The target was a DUF3783 domain-containing protein from a Christensenellaceae bacterium, possibly just one domain of it.

Target sequence: MQAKLLCYNLTGDRARFVNALCAEMNIDMQMVDKSEYSKPLSELLGFDTQADIKYTGEGLTDEMLVLCFFTQDMLKNFLTAFRQNGVKPVALKAMLTEHNFEWSSLELYKDLKQEHEYFSKNKQGNA

The starting design was a 63-residue minibinder: QIKEEEFIEFMEAVKKKVKELEEKLGLTLLGQMSVKEKGDNIYLVFLFKDKKGNEVYVKIRVN

The predicted pose of the binder on its target:
């Protein structure tokens, strides 16, 4: 089973770094176009699912990564590579799970964005 | 293929931890398995609902 990385809104040096890292680690990198944001993650990954097609949504404008089929060691090595190379981490990251397998990218992004904002506010004063 | 077994073991360990939180603390998993970092530490973050209906984020360190 090959690990996959779904990537959203990565550009420039960050996209080049992630692309090279995925090639080195044998991770199948897939850039998700905005036309596919309402599709279930399972469909983006090529699984035959019964999830409904979600209609057009906009508002996935931040960088986001979905880490699919990563082992614990792969997760550690992938994330460590950013720090080791002086590359700023991607703030919105999720693992593909049985729980979110049929969510759309937009549904996942909404939840990740809300979580990120919650922790950012708490880091600034409400720890 | 060797990595498939390691992936399954990893996911089962995580699911076991989540089930322990649900049973011992009366939490209901709402979803999400985001990845957060602090220094060298890596966390998986889960959203739960407590018995009062409040949403609670829980971080589990994985390294």
């Amino acid at each position: 089973m090959q690990a996959k990385l779904l990537c959203y809104n990565l550009t420039g040096d960050r996209a080049r770094f992630v692309n090279a890292l995925c090639a080195e680690m044998n991770i199948d990198m897939q850039m998700v176009d905005k036309s596919e944001y309402s599709k279930p993650l399972s469909e983006l990954l090529g699984f035959d699912t019964q999830a409904d097609i979600k209609y057009t949504g906009e508002g996935l404008t931040d960088e986001m990564l979905v880490l699919c089929f990563f082992t614990q060691d792969m997760l550690k090595n992938f994330l460590t590579a950013f720090r080791q190379n002086g590359v700023k981490p991607v703030a919105l990251k999720a693992m593909l799970t049985e729980h979110n397998f049929e969510w759309s990218s937009l549904e996942l992004y909404k939840d990740l964005k809300q979580e990120h904002e919650y922790f950012s506010k708490n880091k600034q004063g409400n720890a | 293929q060797i990595k498939e077994e390691e992936f399954i073991e990893f996911m089962e360990a995580v699911k076991k931890k989540v089930k322990e939180l649900e049973e011992k603390l009366g939490l209901t998993l709402l979803g999400q398995m985001s990845v957060k970092e602090k220094g060298d530490n890596i966390y998986l973050v889960f959203l739960f609902k407590d018995k009062k209906g409040n949403e609670v984020y829980v971080k589990i360190r994985v390294n």

The site on the target centred on a strand, K93 to M95, with one helix carrying Q72 to R83 and another carrying L108 to F119. Loops around F69 and H99 completed it. The binder met this surface with a helix and three strands.

All structures and binding effects here were computed, not measured. Each mutant was built on the baseline, the best design up to that point, and compared with it.

## Mutant 1: E4Q, F10I, L29M, K59I

Predicted binding for E4Q, F10I, L29M and K59I together seemed far weaker than the baseline's. In the binder's helix, F10 had rested against target T71, Q72 and L75; the smaller isoleucine met F70, T71 and M95 instead. Binder K15 also lost its salt bridge to target E98. The helix may have been reseated, though no single edit could be blamed.

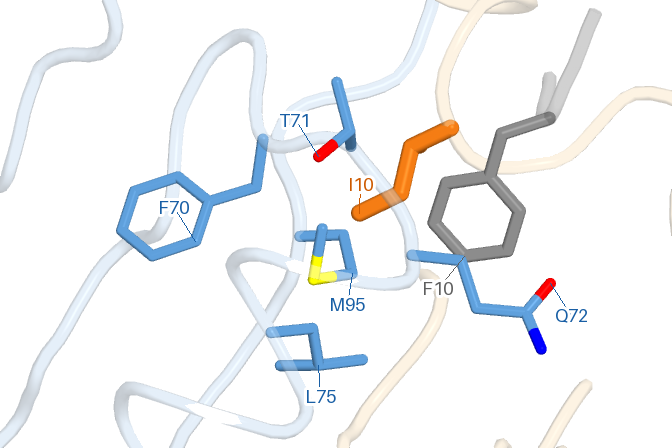
F10I near target F70, T71, Q72, L75 and M95, with the old side chain gray, the new one orange and the target's residues blue. In every panel, a dashed line is a polar contact in that particular model; some don't hold up in repeat predictions, and the text doesn't count them.

## Mutant 2: Q1N, Q32L

Looked at Q1N with Q32L. Predicted call: enhanced binding. Binder loop residue 32 gave up a hydrogen bond to target E115 but stayed against D111, L112 and E115, while binder G31 gained a backbone hydrogen bond to target N100. Leucine plausibly suited the nonpolar surface around L112 better. Q1N, hardly in contact, seemed the less likely contributor. Both edits entered the baseline.

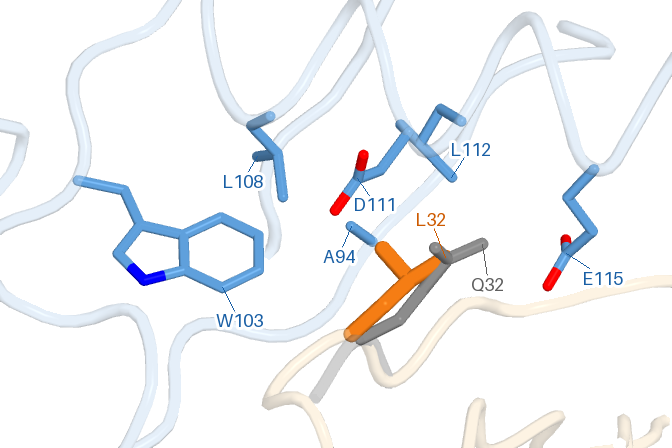
Q32L among target W103, L108, D111, L112 and E115.

## Mutant 3: F7Y, A13S, L29D, D40E

It seemed that F7Y, A13S, L29D and D40E left predicted affinity higher. In the binder's helix, Y7 kept the contact with target F69 and added F70, a possible source of the gain. S13 stayed off the target. D29 loosened a contact with target H99, and E40 lost the salt bridge to target R83. Credit could not be divided, and all four were carried forward.

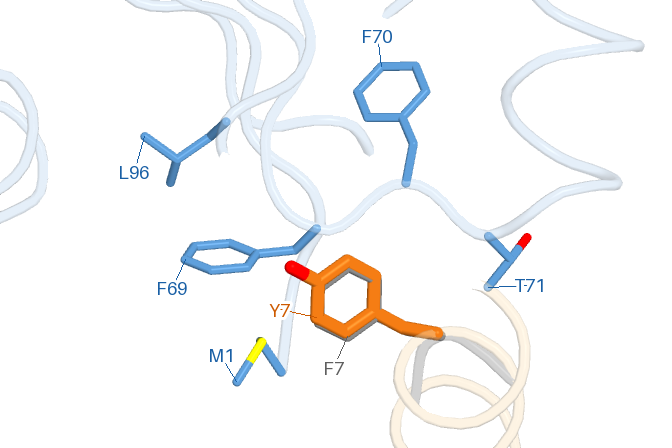
F7Y beside target F69, F70 and T71.

## Mutant 4: L32W, E40L

Computed binding strength for the L32W, E40L mutant seemed about level with the baseline. Tryptophan kept the leucine's contacts, reached target L108 and hydrogen-bonded to E115, while binder L40 leaned on target R83. However, the bonds from binder G31 to target N100 and binder E55 to target Q114 disappeared. Gains and losses may have cancelled, and the baseline stood.

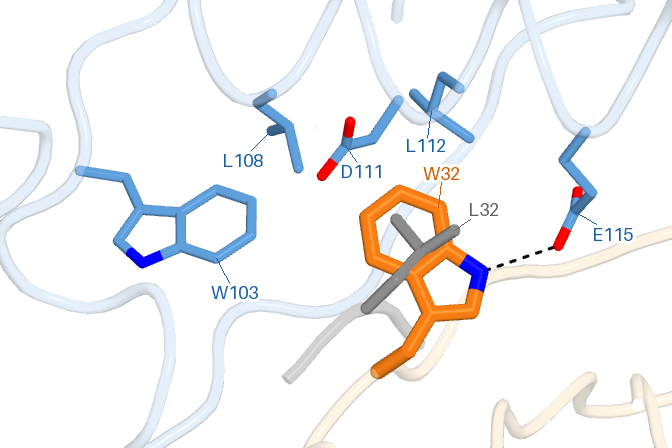
L32W among target L108, D111, L112 and E115.

## Mutant 5: N1F, E6D, F10A, E40R

Tried N1F, E6D, F10A and E40R. Predicted call: greatly reduced binding. The shortened side chains at binder positions 6 and 10 no longer reached target T71, and the contact from position 10 to Q72 went too. Binder R40 put a positive charge beside target R83. Both a weaker helix anchor and repulsion could have contributed.

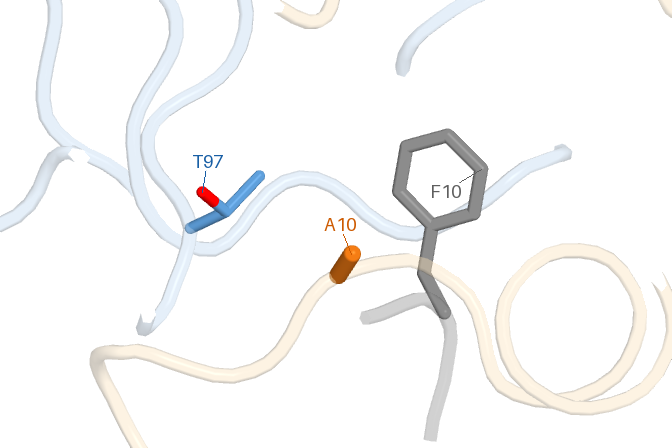
F10A with target T97, the old binder laid onto the new pose.

## Mutant 6: E6Y, Y7I, F10L, K59Y

Together, E6Y, Y7I, F10L and K59Y appeared to leave predicted affinity far lower. The binder shifted: Y6 settled against target M1 and F69, I7 moved from F69 and F70 to T97 and E98, and L10 only grazed Q72. Replacing the aromatics at 7 and 10 probably unseated the helix.

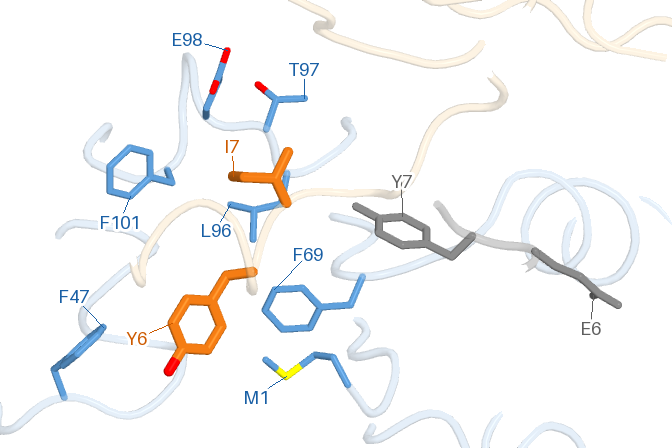
Y7I and E6Y near target M1, F69, T97 and E98, the old binder laid onto the new pose.

## Mutant 7: E6H, Y7L, F10H, V62R

Modelled binding with E6H, Y7L, F10H and V62R seemed far below the baseline's. The complex could not be placed reliably, so its contacts offered no explanation. All four binder positions had faced the target stretch from F69 to D73.

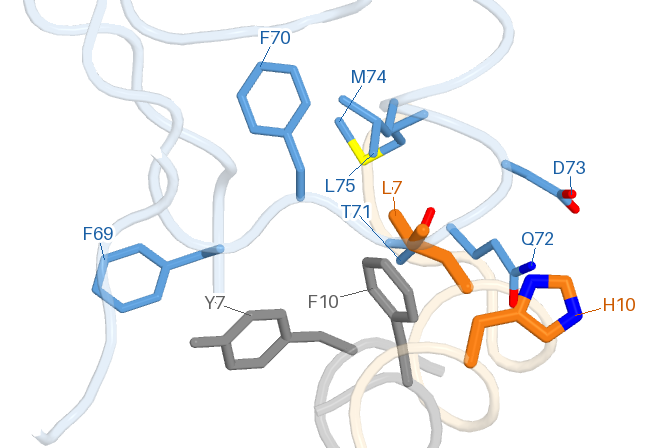
Y7L and F10H near target F69, F70, T71 and Q72, the variant laid onto the earlier design's pose.

## Mutant 8: N1F, G31I, E37S, E40R

Next came N1F, G31I, E37S and E40R. Predicted call: sharply reduced binding. On the binder's first strand, E37 had touched target L79 and formed salt bridges with R83 and K93. Serine kept none of this, and binder R40 faced R83 with a like charge. G31I lost the backbone bond to target N100, and the pose moved. This basic patch likely preferred an acidic partner.

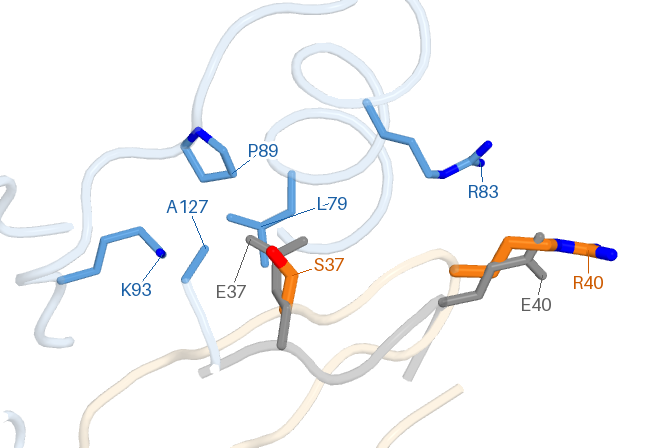
E37S and E40R near target L79, R83 and K93.

## Mutant 9: E6Y, F10P, D29E, M33Q

It seemed that E6Y, F10P, D29E and M33Q left computed affinity much lower. Binder Q33 kept its backbone pairing with target M95, but its side chain turned from M95 and T97 toward W103 and D111. The pose shifted, pulling binder Y7 off target F69 and F70. Proline lacks a backbone NH and may have distorted the helix.

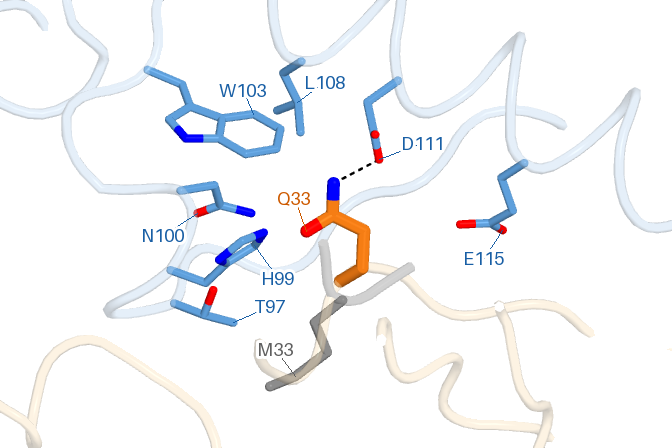
M33Q among target T97, W103 and D111.

## Mutant 10: F10I, E40G

Predicted binding strength for F10I with E40G seemed far lower than the baseline's. Binder I10 reached only target Q72, and neighbouring E6 and Y7 lost T71 and F70, respectively. Since E40 had merely brushed target R83, the missing ring was the likelier cause, although glycine could also have loosened the loop.

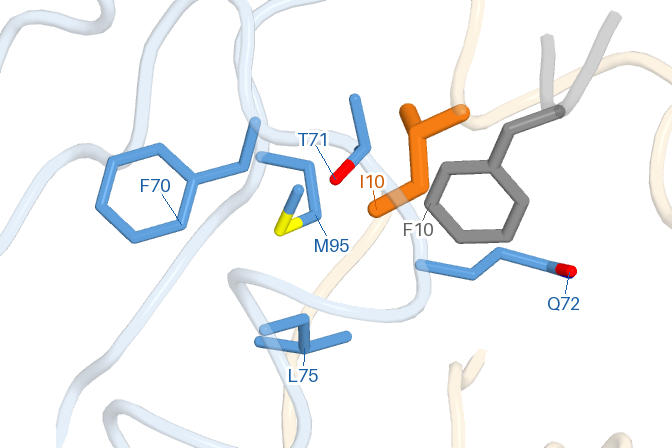
F10I beside target F70, T71 and Q72.

## Mutant 11: M11I, V35D

Looked at M11I with V35D. Predicted call: greatly reduced binding. No trustworthy pose emerged. Binder V35 had paired its backbone with target K93 and nestled against L75 and M95, whereas M11 had hardly reached M95. Burying a charged aspartate in valine's nonpolar seat was the probable problem.

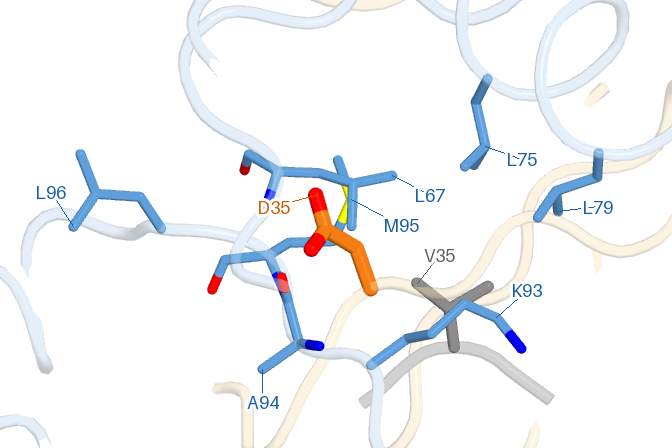
V35D near target L75, K93 and M95, the variant laid onto the earlier design's pose.

## Mutant 12: F10P, L30F, K36R, V62F

The set F10P, L30F, K36R and V62F appeared to leave predicted affinity far lower. Binder R36 preserved the salt bridge to target E115, F30 met H99, and F62 lay against Q72, L75 and K76. But P10 left the interface, and binder E6 and Y7 lost target T71 and F69. The new contacts apparently could not offset the disturbed helix.

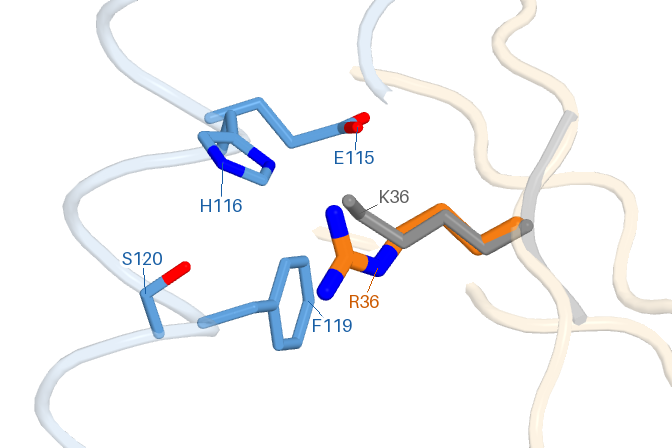
K36R beside target E115 and F119.

## Mutant 13: Y7W, K59Y

Computed binding for Y7W with K59Y seemed weaker than the baseline's. Binder W7 retained target F69 and F70 and added M1. On the third strand, Y59 stayed against target F119 and hydrogen-bonded to E115, but binder V45 and Y57 lost F119. The new tyrosine may have displaced them, though a cost from tryptophan could not be excluded.

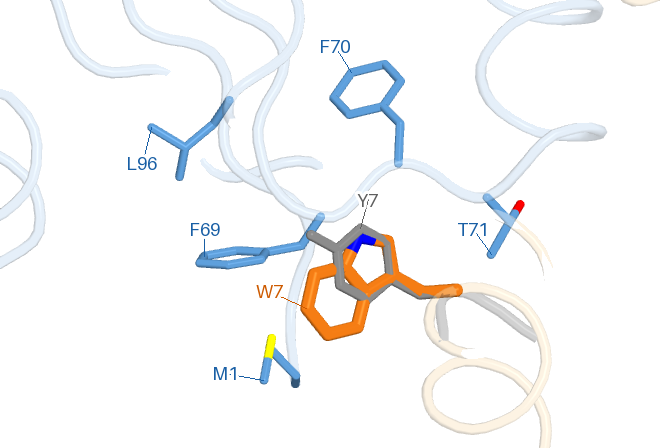
Y7W near target M1, F69 and F70.

## Mutant 14: D29L, M33L, K36R, K59P

Tried D29L, M33L, K36R and K59P. Predicted call: reduced binding. Binder M33 had paired its backbone with target M95 and lain across M95 and T97; leucine only skimmed A94. Binder R36 traded the salt bridge with target E115 for a hydrogen bond to H116, and P59 left F119. The broken strand pairing seemed the most likely cost.

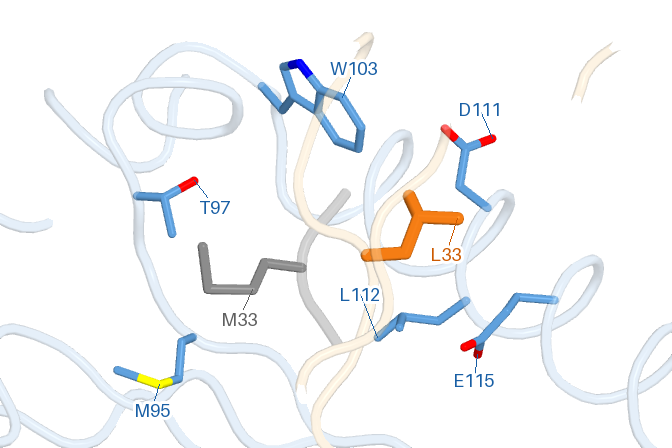
M33L near target M95 and T97.

## Mutant 15: L30M, K36F

It seemed that L30M and K36F left predicted affinity about where it was. Binder position 30 still just grazed target W103. F36 gave up both the salt bridge to target E115 and the contact with F119, suggesting that the lysine had contributed little. Exposed salt bridges often gain little over contact with water. Neither edit was kept.

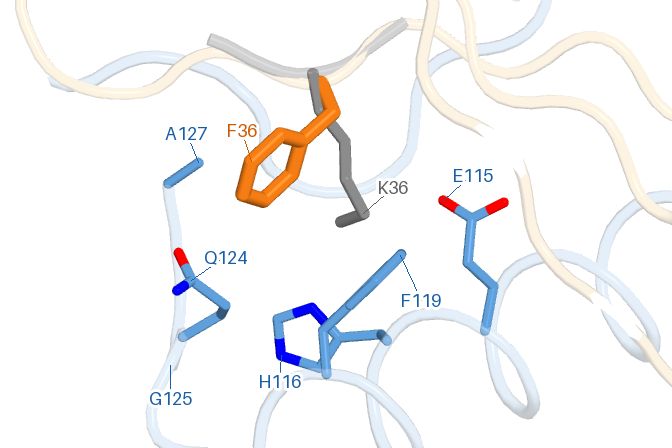
K36F near target E115 and F119.

## Mutant 16: L32R, K36Y, F46V, K59F

Modelled binding with L32R, K36Y, F46V and K59F seemed far weaker than the baseline's. Binder R32 formed salt bridges with target D111 and E115 but left L112, and binder G31 lost its bond to target N100. Y36 and F59 both touched target F119. Binder position 46 lay away from the target, so shrinking it may have hurt the binder's own core.

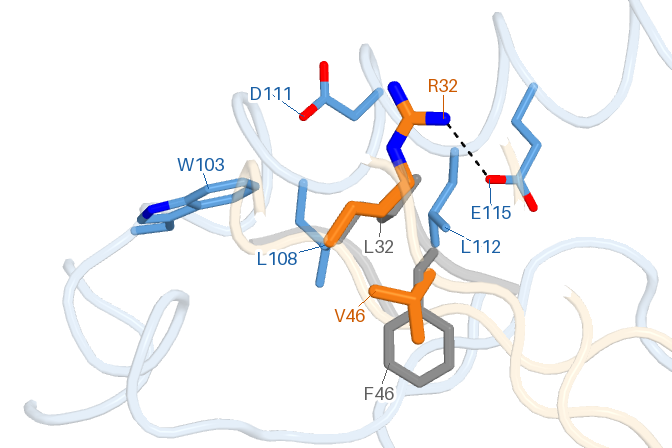
L32R and F46V with target D111, L112 and E115.

## Mutant 17: G31I, E40F, E55F, Y57R

Looked at G31I, E40F, E55F and Y57R. Predicted call: greatly reduced binding. On the binder's third strand, R57 gained a salt bridge to target E115 but lost Y118. F55 exchanged a hydrogen bond to target Q114 for contact with Y118 and F119. G31I again removed the bond to target N100, perhaps because the loop needed glycine's flexibility. The individual costs remained unresolved.

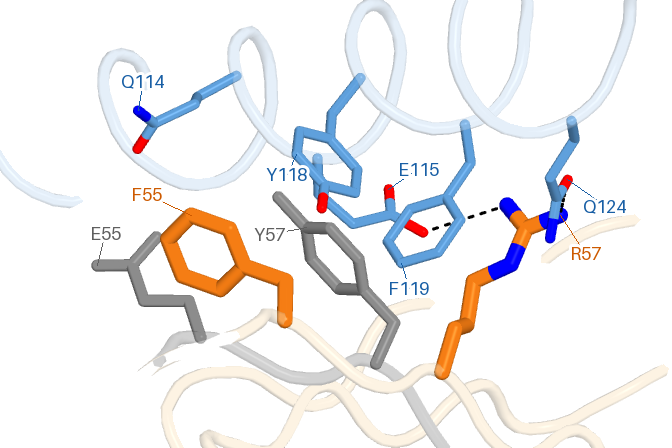
Y57R and E55F near target Q114, E115, Y118 and F119.

## Mutant 18: K52E, K59P

K52E and K59P appeared to leave computed affinity essentially unchanged. Binder position 52 stayed clear of the target, and P59 dropped the contact with target F119. That contact seemed dispensable, which also made K59P an unlikely cause of the decline in mutant 14. The baseline stood.

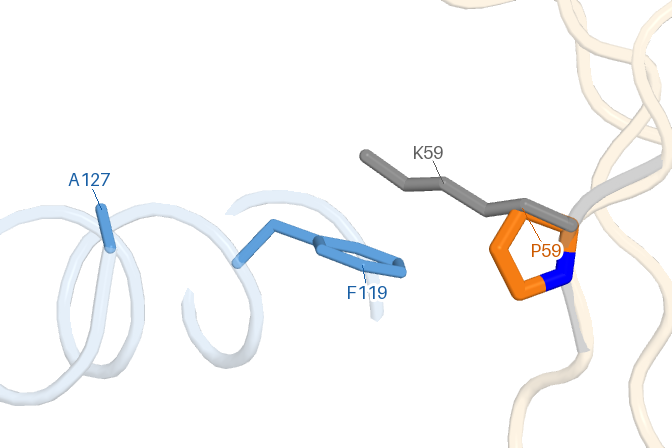
K59P near target F119.

## Mutant 19: D29L, L32R

Predicted binding strength for D29L with L32R seemed lower than the baseline's. Binder L29 made no lasting contact. R32 bridged to target D111 and touched W103 but abandoned L112 and E115, and the hydrogen bonds to target N100 and Q114 were lost. As in mutant 16, charge pairing seemed a poor substitute for nonpolar contact here, though L32R was never tested alone.

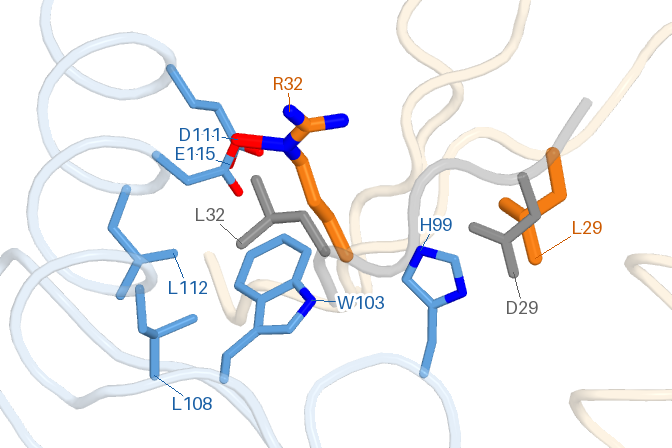
L32R and D29L near target H99, W103, D111 and L112.

## The final design

The best design overall was mutant 3, carrying Q1N, F7Y, A13S, L29D, Q32L and D40E. It was predicted to bind far better than the start, with a confidently modelled interface.

Final sequence: NIKEEEYIEFMESVKKKVKELEEKLGLTDLGLMSVKEKGENIYLVFLFKDKKGNEVYVKIRVN

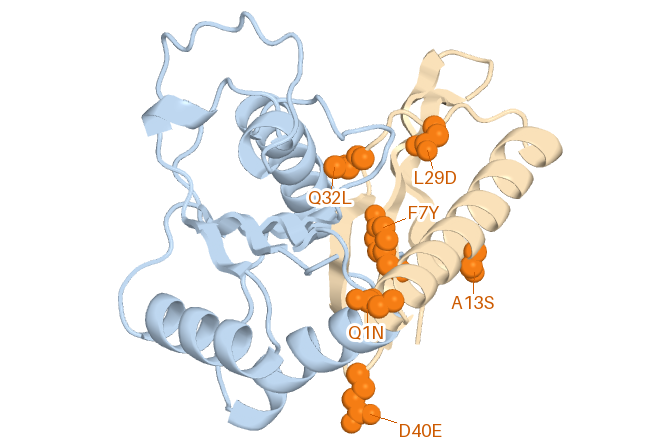
The whole final complex, with the target pale blue, the binder pale orange and side chains that differ from the start as orange spheres.

## What the target wanted

The predictions favored a binder strand paired with target K93 and M95, with methionine at 33 and nonpolar valine at 35. Beside it, they favored leucine at 32 against target L112, with tryptophan apparently tolerated, and glycine at 31 bonded to target N100.

In the binder's helix, they favored tyrosine at 7 against target F69 and F70, and phenylalanine at 10 against T71 and Q72. Every mutant that replaced F10 scored far worse in prediction, although each carried other edits. Acidic binder E37 suited target R83 and K93, and binder Y57 covered target Y118 and F119, while the contacts of binder K36 and K59 appeared expendable.

The predictions argued against smaller side chains or proline at 10, isoleucine at 31, aspartate at 35, and arginine at 32 or 40. Extra contacts, salt bridges included, brought no expected gain when the helix or the paired strand lost its seat.